A phenylalanine on a loop stands out at this site, with aromatic and aliphatic side chains of the binder gathered around its ring. It belongs to a TfoX/Sxy family transcriptional regulator of competence genes from Pseudomonadota, and the binder is a nanobody. Nothing here is measured: every structure and every outcome is computed.

Target: MSLDTARARALEIAIQLGSLGTITVSRFFGGAALLADGVQFAFVIKGSLYLRVNEESRPAFEALGAAPFSYAGRSKSVTVASYYEAPAEIVDDADELRNWAARSRQAALAALTRKPRPKRQRWG

Starting nanobody: EVQLVESGGRLVRTGGSLRLSCAASGSTDSIYGMGWFRQAPGKEREVVALILFADGDTWHADFVKGRFTISRDNAKNTVYLQMNSLKPEDTAVYYCAAYDGVTDVEYWGQGTQVTVSS

Co-folded model of the target and the binder:
Amino acid sequence: MSLDTARARALEIAIQLGSLGTITVSRFFGGAALLADGVQFAFVIKGSLYLRVNEESRPAFEALGAAPFSYAGRSKSVTVASYYEAPAEIVDDADELRNWAARSRQAALAALTRKPRPKRQRWG
Amino acid sequence: EVQLVESGGRLVRTGGSLRLSCAASGSTDSIYGMGWFRQAPGKEREVVALILFADGDTWHADFVKGRFTISRDNAKNTVYLQMNSLKPEDTAVYYCAAYDGVTDVEYWGQGTQVTVSS
């Protein structure tokens, strides 16, 4: 695991996304999170960018063959349906990346207002 | 909900060794990873070591490389920090943390004091 590599990738992406507001990068288990005005909308793990989705945007990701973030849990695979890997077509096109990141920011804001959460402290 | 209980912190001499334990209980099936953090008086909390449950991948901060090793009991949700060649600079409260990838929640233990004397 290389936190420096993931952080460097996240900082590169954050520069491309400056028009969405103040974009910050913080450490995240095995990677780096991207936050717009303190609200996480994306993260980088093992070289892949994951973007927050909602019911409106999820089908577009799935149509491109993208998969949700998943990992091996204690006894079975765990799927995080709120984050999907951004396909190369999105990541490699600055306009597409900006457009999809803006949608992810809105999805993250909408999710924040639905339920109270424990206060979270990022690890970097 | 996840509860984390650290144990093993105590006073040790410079050059000594100590093993910290952190037991996770509750709804632990979706824990993505766990880790150790430390905070010395007047300083910000800093990450010491991390372990990802998905693949067992580990990471150690440069200031502890070669001296500290994070590990996990595969049969339990318990992680350890083996601390060797301890220095007075390692004196801190050590915290266990866990991240649940499904709920996007970070859980923290209450901390265990490690004091390294000259």

Numbering is sequential along each chain, with no antibody scheme. That phenylalanine is target Phe29, which starts out against binder Tyr32, Leu50, Leu52 and Tyr99. Every change is made in the binder and compared with the reference, the best design so far.

## Step 1: Ala54 to Gly

Ala54 in CDR2 only grazes target Tyr71 and Ala72. Introducing glycine is predicted to raise binding, so it enters the reference.

Gly54 keeps a faint contact with target Ala72. Elsewhere, binder Val47 meets target Trp123, and binder Tyr99 gains packing and a hydrogen bond with target Arg120. Extra backbone freedom may let the binder settle differently.

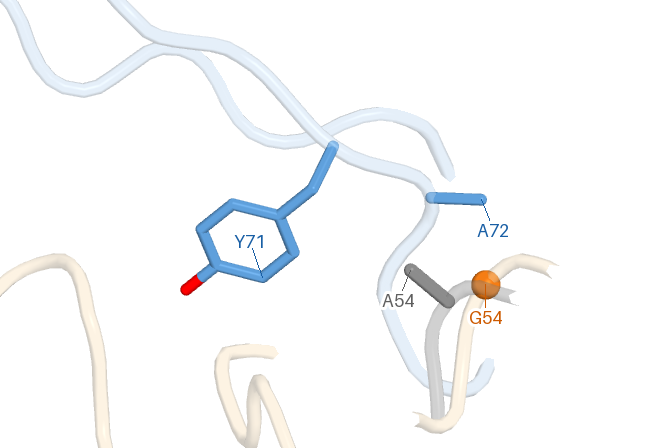
Ala54 to Gly beside target Tyr71 and Ala72, with the old side chain gray, the new residue orange and the target's residues blue. Here and below, any dashes link polar atoms that lie close in one sampled model; the description keeps to bonds found in a majority of the models.

## Step 2: Ala97 to Trp, Gly101 to Val

In CDR3, Ala97 brushes target Phe29, and the Gly101 backbone hydrogen-bonds to target Tyr71. Taken together, these changes appear to disfavor predicted binding strongly, and both are dropped.

The variant has no reliable pose to inspect. Added bulk at either small residue could distort the loop, but the effects cannot be separated.

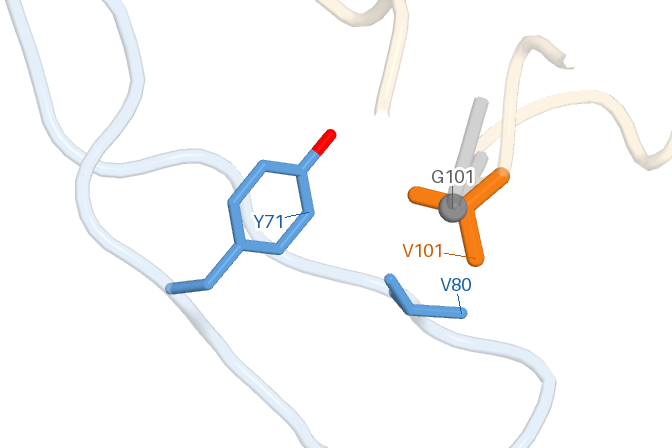
Gly101 to Val, with target Tyr71 and Val80.

## Step 3: Leu50 to Asn

Leu50 in CDR2 rests against target Phe29. Given asparagine here, the variant is expected to bind about as well as the reference, which keeps its leucine.

Asn50 still lies against the ring and hydrogen-bonds to the backbone of target Trp123. Binder Tyr32 trades target Ile45 for Phe28, and packing against target Met1 falls away. Gains and losses plausibly cancel.

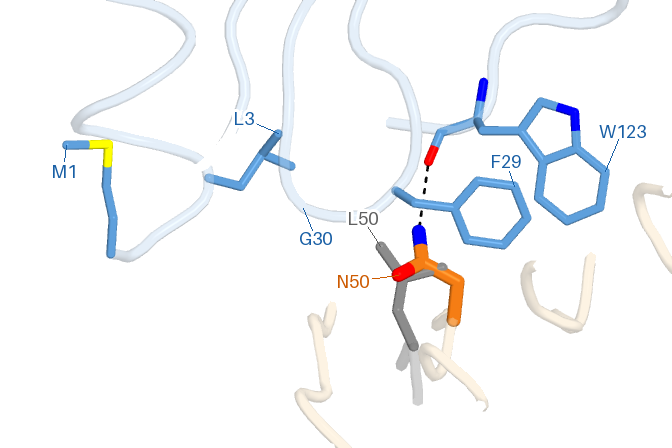
Leu50 to Asn, with target Phe29, Gly30 and Trp123.

## Step 4: Met34 to Glu, Val105 to Arg

Met34 in CDR1 scarcely reaches target Phe29, while Val105 in CDR3 leans on target Pro118. Predicted affinity goes up, and both changes carry forward.

Glu34 only skims target Phe29 and Trp123, and Arg105 finds no lasting partner. Binder Val47 also loses target Trp123. These contacts don't explain the gain, and neither change can take the credit alone.

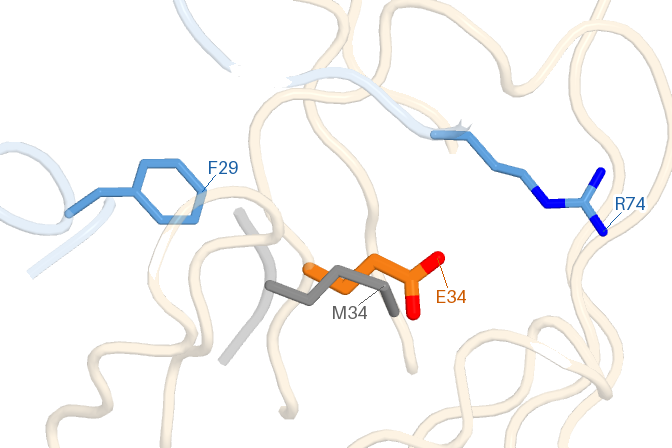
Met34 to Glu, with target Phe29 and Arg74.

## Step 5: Trp59 to Phe

Trp59 in CDR2 lies against target Leu3 and Gly124. Modelled binding deteriorates after the change, so tryptophan stays.

Phe59 keeps target Leu3 and swaps Gly124 for Met1, while binder Asp57 gains a salt bridge to target Lys46. The larger indole probably covers this patch better than a phenyl ring.

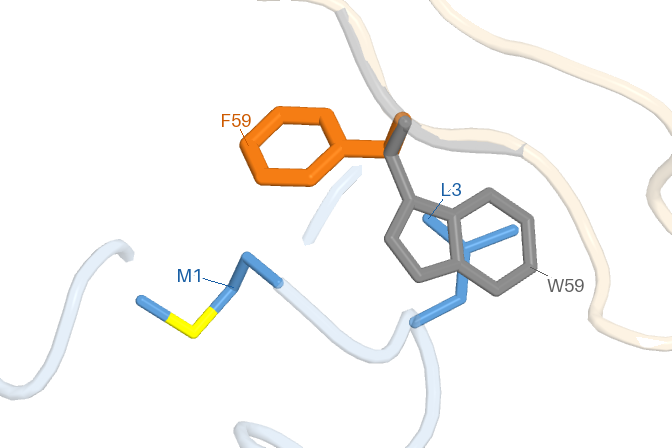
Trp59 to Phe near target Met1 and Leu3, with the old binder laid onto the new pose.

## Step 6: Leu50 to Met, Tyr99 to Val

Leu50 touches target Phe29 and Trp123, and Tyr99 in CDR3 touches those plus target Phe28. Introducing this pair is predicted to lower binding sharply, and the reference stands.

No dependable pose emerges. Since position 50 tolerates asparagine, the likelier cause is valine failing to replace a ring amid the target's aromatics, though this step cannot establish that.

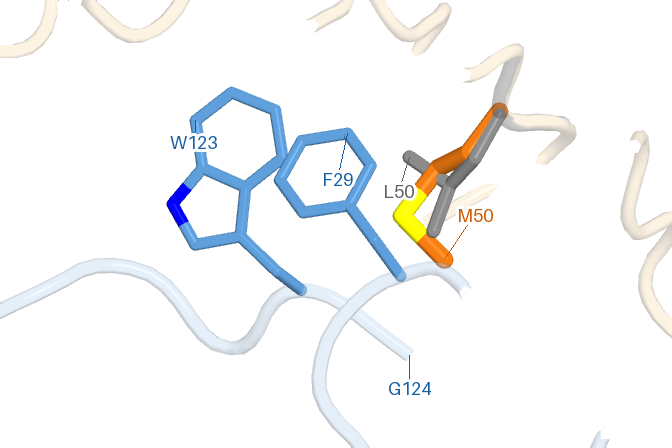
Leu50 to Met near target Phe29, Trp123 and Gly124, with the variant laid onto the earlier design's pose.

## Step 7: Asp104 to Tyr

Asp104 in CDR3 forms salt bridges with target Arg117 and Arg120. Taken on its own, tyrosine appears to disfavor computed binding heavily, so aspartate remains.

Tyr104 lies against target Arg120 but cannot pair with its charge. This basic stretch seems to need a carboxylate more than extra surface.

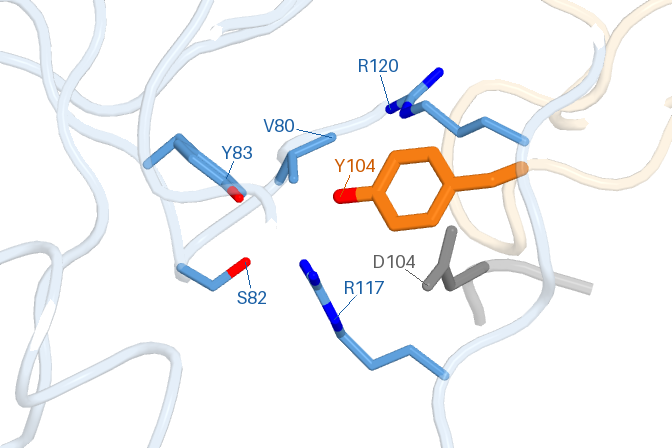
Asp104 to Tyr, with target Ser82, Tyr83, Arg117 and Arg120.

## Step 8: Val102 to Leu, Glu106 to Tyr

In CDR3, Val102 lightly touches target Tyr71, Val78 and Thr79. Glu106 hydrogen-bonds to the target's Gln121 backbone and to Trp123, which it also rests against. Given both changes, the variant is expected to surpass the reference in binding, and replaces it.

Leu102 remains peripheral, while Tyr106 nestles against target Phe29, Trp123 and Gly124. The pose shifts, and binder Asp29 gains a salt bridge with target Arg74. Joining the aromatic cluster is a plausible benefit, although the tyrosine is not isolated here.

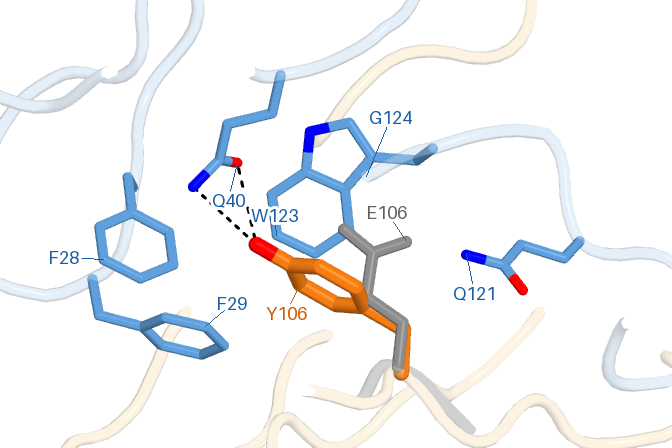
Glu106 to Tyr near target Phe29, Trp123 and Gly124, with the old binder laid onto the new pose.

## Step 9: Ile31 to Phe

Ile31 in CDR1 makes only glancing contact with target Tyr71. The affinity prediction moves up, and phenylalanine is kept.

Phe31 itself just grazes target Tyr71 and Gly73. Binder Phe37, Leu50 and Arg105 pick up target Gly124, Trp123 and Pro116 respectively, though binder Trp108 leaves target Trp123. The ring may act indirectly, by changing how CDR1 sits.

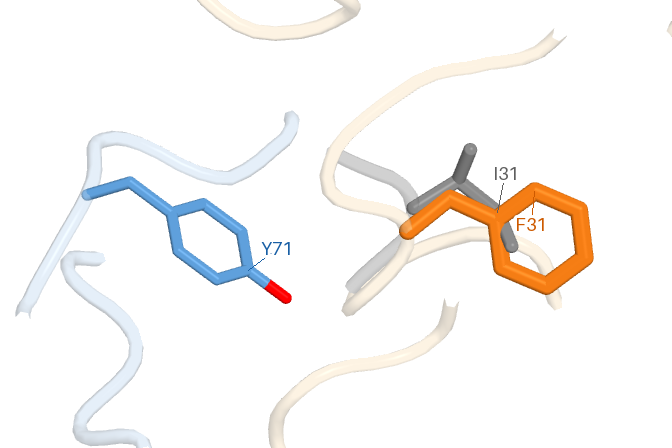
Ile31 to Phe, with target Tyr71.

## Step 10: Gly54 to His, Arg105 to Tyr

Gly54 sits at the fringe of target Ala72 and Gly73, and Arg105 now rests on target Pro116. Predicted binding deteriorates badly after these changes, and neither is kept.

His54 presses against target Ala72 and Tyr105 against target Arg117, but binder Phe37 loses target Gly124 and binder Leu50 loses target Trp123. Either new ring could be unsettling the fit of the target's C-terminal tail.

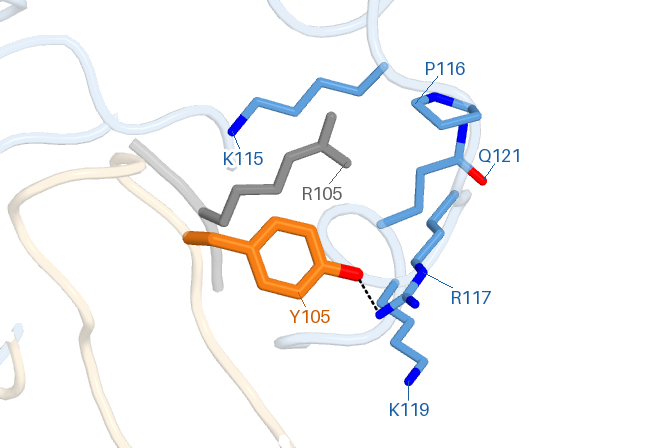
Arg105 to Tyr, with target Lys115, Pro116 and Arg117.

## Step 11: Phe31 to Leu

Phe31 has only marginal contact with target Tyr71 and Gly73. Introducing leucine is predicted to lower binding, so the ring stays.

Leu31 adds a backbone hydrogen bond with target Arg74, yet binder Arg105, Tyr106 and Trp108 lose contacts along the target's tail. With both isoleucine and leucine trailing phenylalanine, ring size or shape seems to matter beyond hydrophobicity.

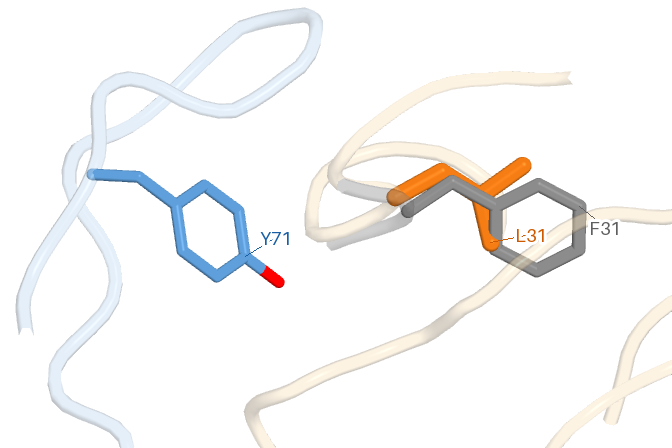
Phe31 to Leu, with target Tyr71.

## Step 12: Tyr106 to Met

Tyr106 now hydrogen-bonds to target Gln40 and, through its backbone, to target Gln121, while lying along target Gln121, Arg122 and Trp123. Taken on its own, methionine appears to disfavor modelled binding and is set aside.

Met106 reaches target Phe29 but gives up those contacts. A flexible chain without a hydroxyl probably cannot serve both the target's Gln40 and its tail.

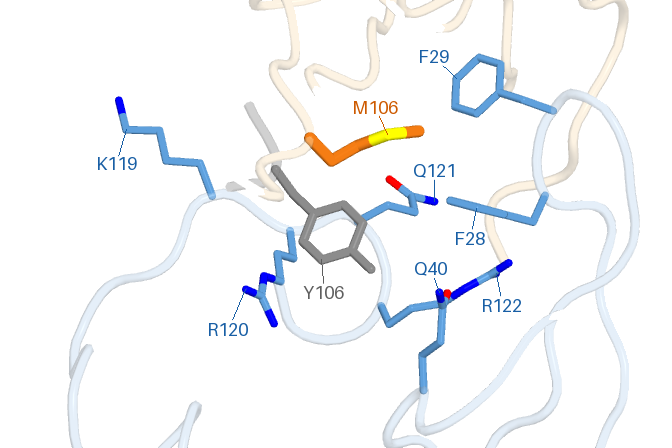
Tyr106 to Met, with target Phe29, Gln40, Gln121 and Arg122.

## Step 13: Asp29 to Tyr, Asp104 to Trp

Asp29 in CDR1 shares a backbone hydrogen bond with target Arg74, and Asp104 now forms salt bridges with target Arg52 and Lys115. Given these changes, the variant is expected to fall far short of the reference in binding, and is discarded.

The pose moves. Tyr29 hardly engages, and Trp104 settles against target Phe28, Phe43 and Tyr83. As in step 7, losing the charge at 104 likely outweighs new packing, though Tyr29 may contribute.

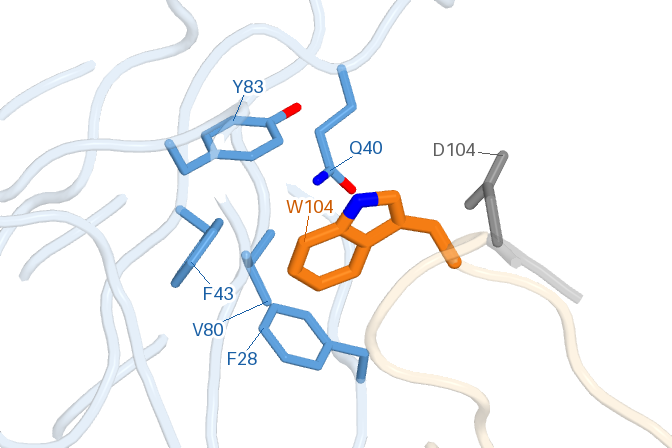
Asp104 to Trp near target Phe28, Phe43 and Tyr83, with the old binder laid onto the new pose.

## Step 14: Ser30 to Phe, Tyr106 to Ile

Ser30 in CDR1 touches target Val78 and hydrogen-bonds through its backbone to target Tyr71. Tyr106 links target Gln40 and the tail. Predicted affinity drops steeply, leaving the reference in place.

Phe30 preserves the serine's contacts, but Ile106 has no stable partner, and binder Asp104 loses target Lys115. Together with step 12, this points toward the missing tyrosine, without clearing Phe30.

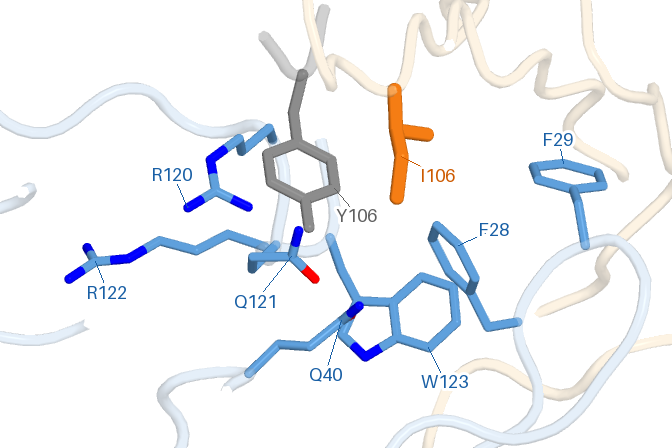
Tyr106 to Ile, with target Gln40, Gln121, Arg122 and Trp123.

## Step 15: Tyr99 to Lys

Tyr99 sits against target Phe28 and Phe29. Computed binding deteriorates severely after this change, so tyrosine is retained.

No trustworthy pose results. A charged, flexible side chain presumably suits those phenylalanines poorly, and the similar outcome with valine in step 6 fits a need for the ring.

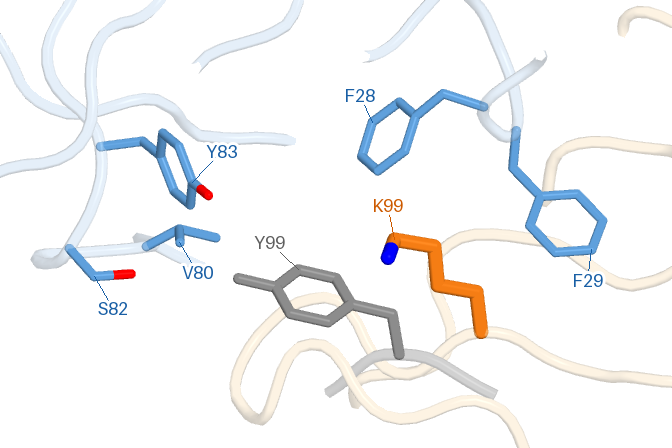
Tyr99 to Lys, with target Phe28 and Phe29.

## Step 16: Ser30 to Met, Gly101 to Phe

Both old residues hydrogen-bond through their backbones to target Tyr71, and Ser30 also touches target Val78. Introducing the pair is predicted to lower binding greatly, and neither change is adopted.

Met30 keeps the serine's contacts and adds target Lys76. Phe101 loses the hydrogen bond and lodges among target Phe28, Phe43, Ile45, Phe69, Tyr71 and Val80. The pose shifts, and binder Tyr32 loses target Phe28, Ile45 and Phe69, suggesting that the new ring competes for a surface already occupied.

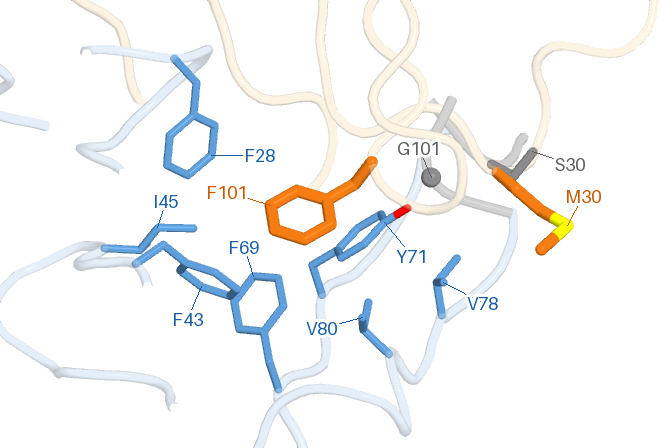
Gly101 to Phe and Ser30 to Met near target Phe28, Ile45, Phe69, Tyr71 and Val78, with the old binder laid onto the new pose.

## What this target wants

The best design is the reference from step 9, predicted to bind far better than the start. It carries Ile31 to Phe, Met34 to Glu, Ala54 to Gly, Val102 to Leu, Val105 to Arg and Glu106 to Tyr.

Final nanobody: EVQLVESGGRLVRTGGSLRLSCAASGSTDSFYGEGWFRQAPGKEREVVALILFGDGDTWHADFVKGRFTISRDNAKNTVYLQMNSLKPEDTAVYYCAAYDGLTDRYYWGQGTQVTVSS

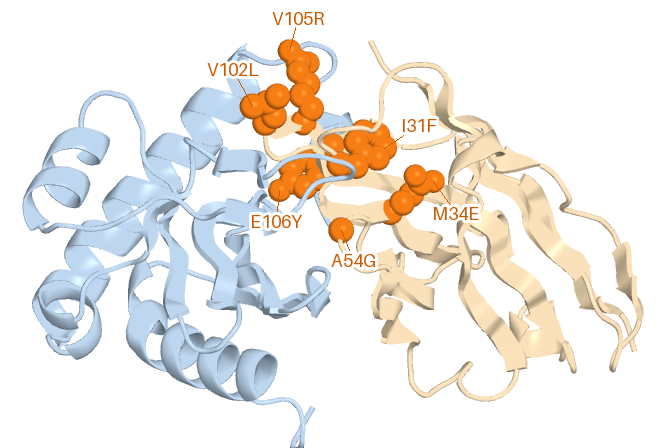
The final complex, with the target pale blue, the binder pale orange and side chains that differ from the start as orange spheres.

The predictions favor an aromatic core, with binder Tyr32 and Tyr99 against target Phe28 and Phe29, flanked by binder Leu50 and Leu52. Position 50 also accepts asparagine. They favor an acid at binder 104 for target Arg52 and Lys115, and tyrosine at binder 106 to connect target Gln40 with the tail, which the binder's framework residues Phe37 and Trp108 also hold. Backbone hydrogen bonds from binder positions 29, 30 and 101 secure target Arg74 and Tyr71. At the edges, the binder does best with Phe31, Gly54 and Trp59.

The predictions argue against replacing the binder's rings at 31, 99 or 106 with nonaromatic side chains, or trading the charge at 104 for bulk. Enlarging binder Gly101 also looks risky, though that evidence comes only from paired changes. New hydrophobic contacts seem to count for little when they displace a salt bridge or a well-seated ring.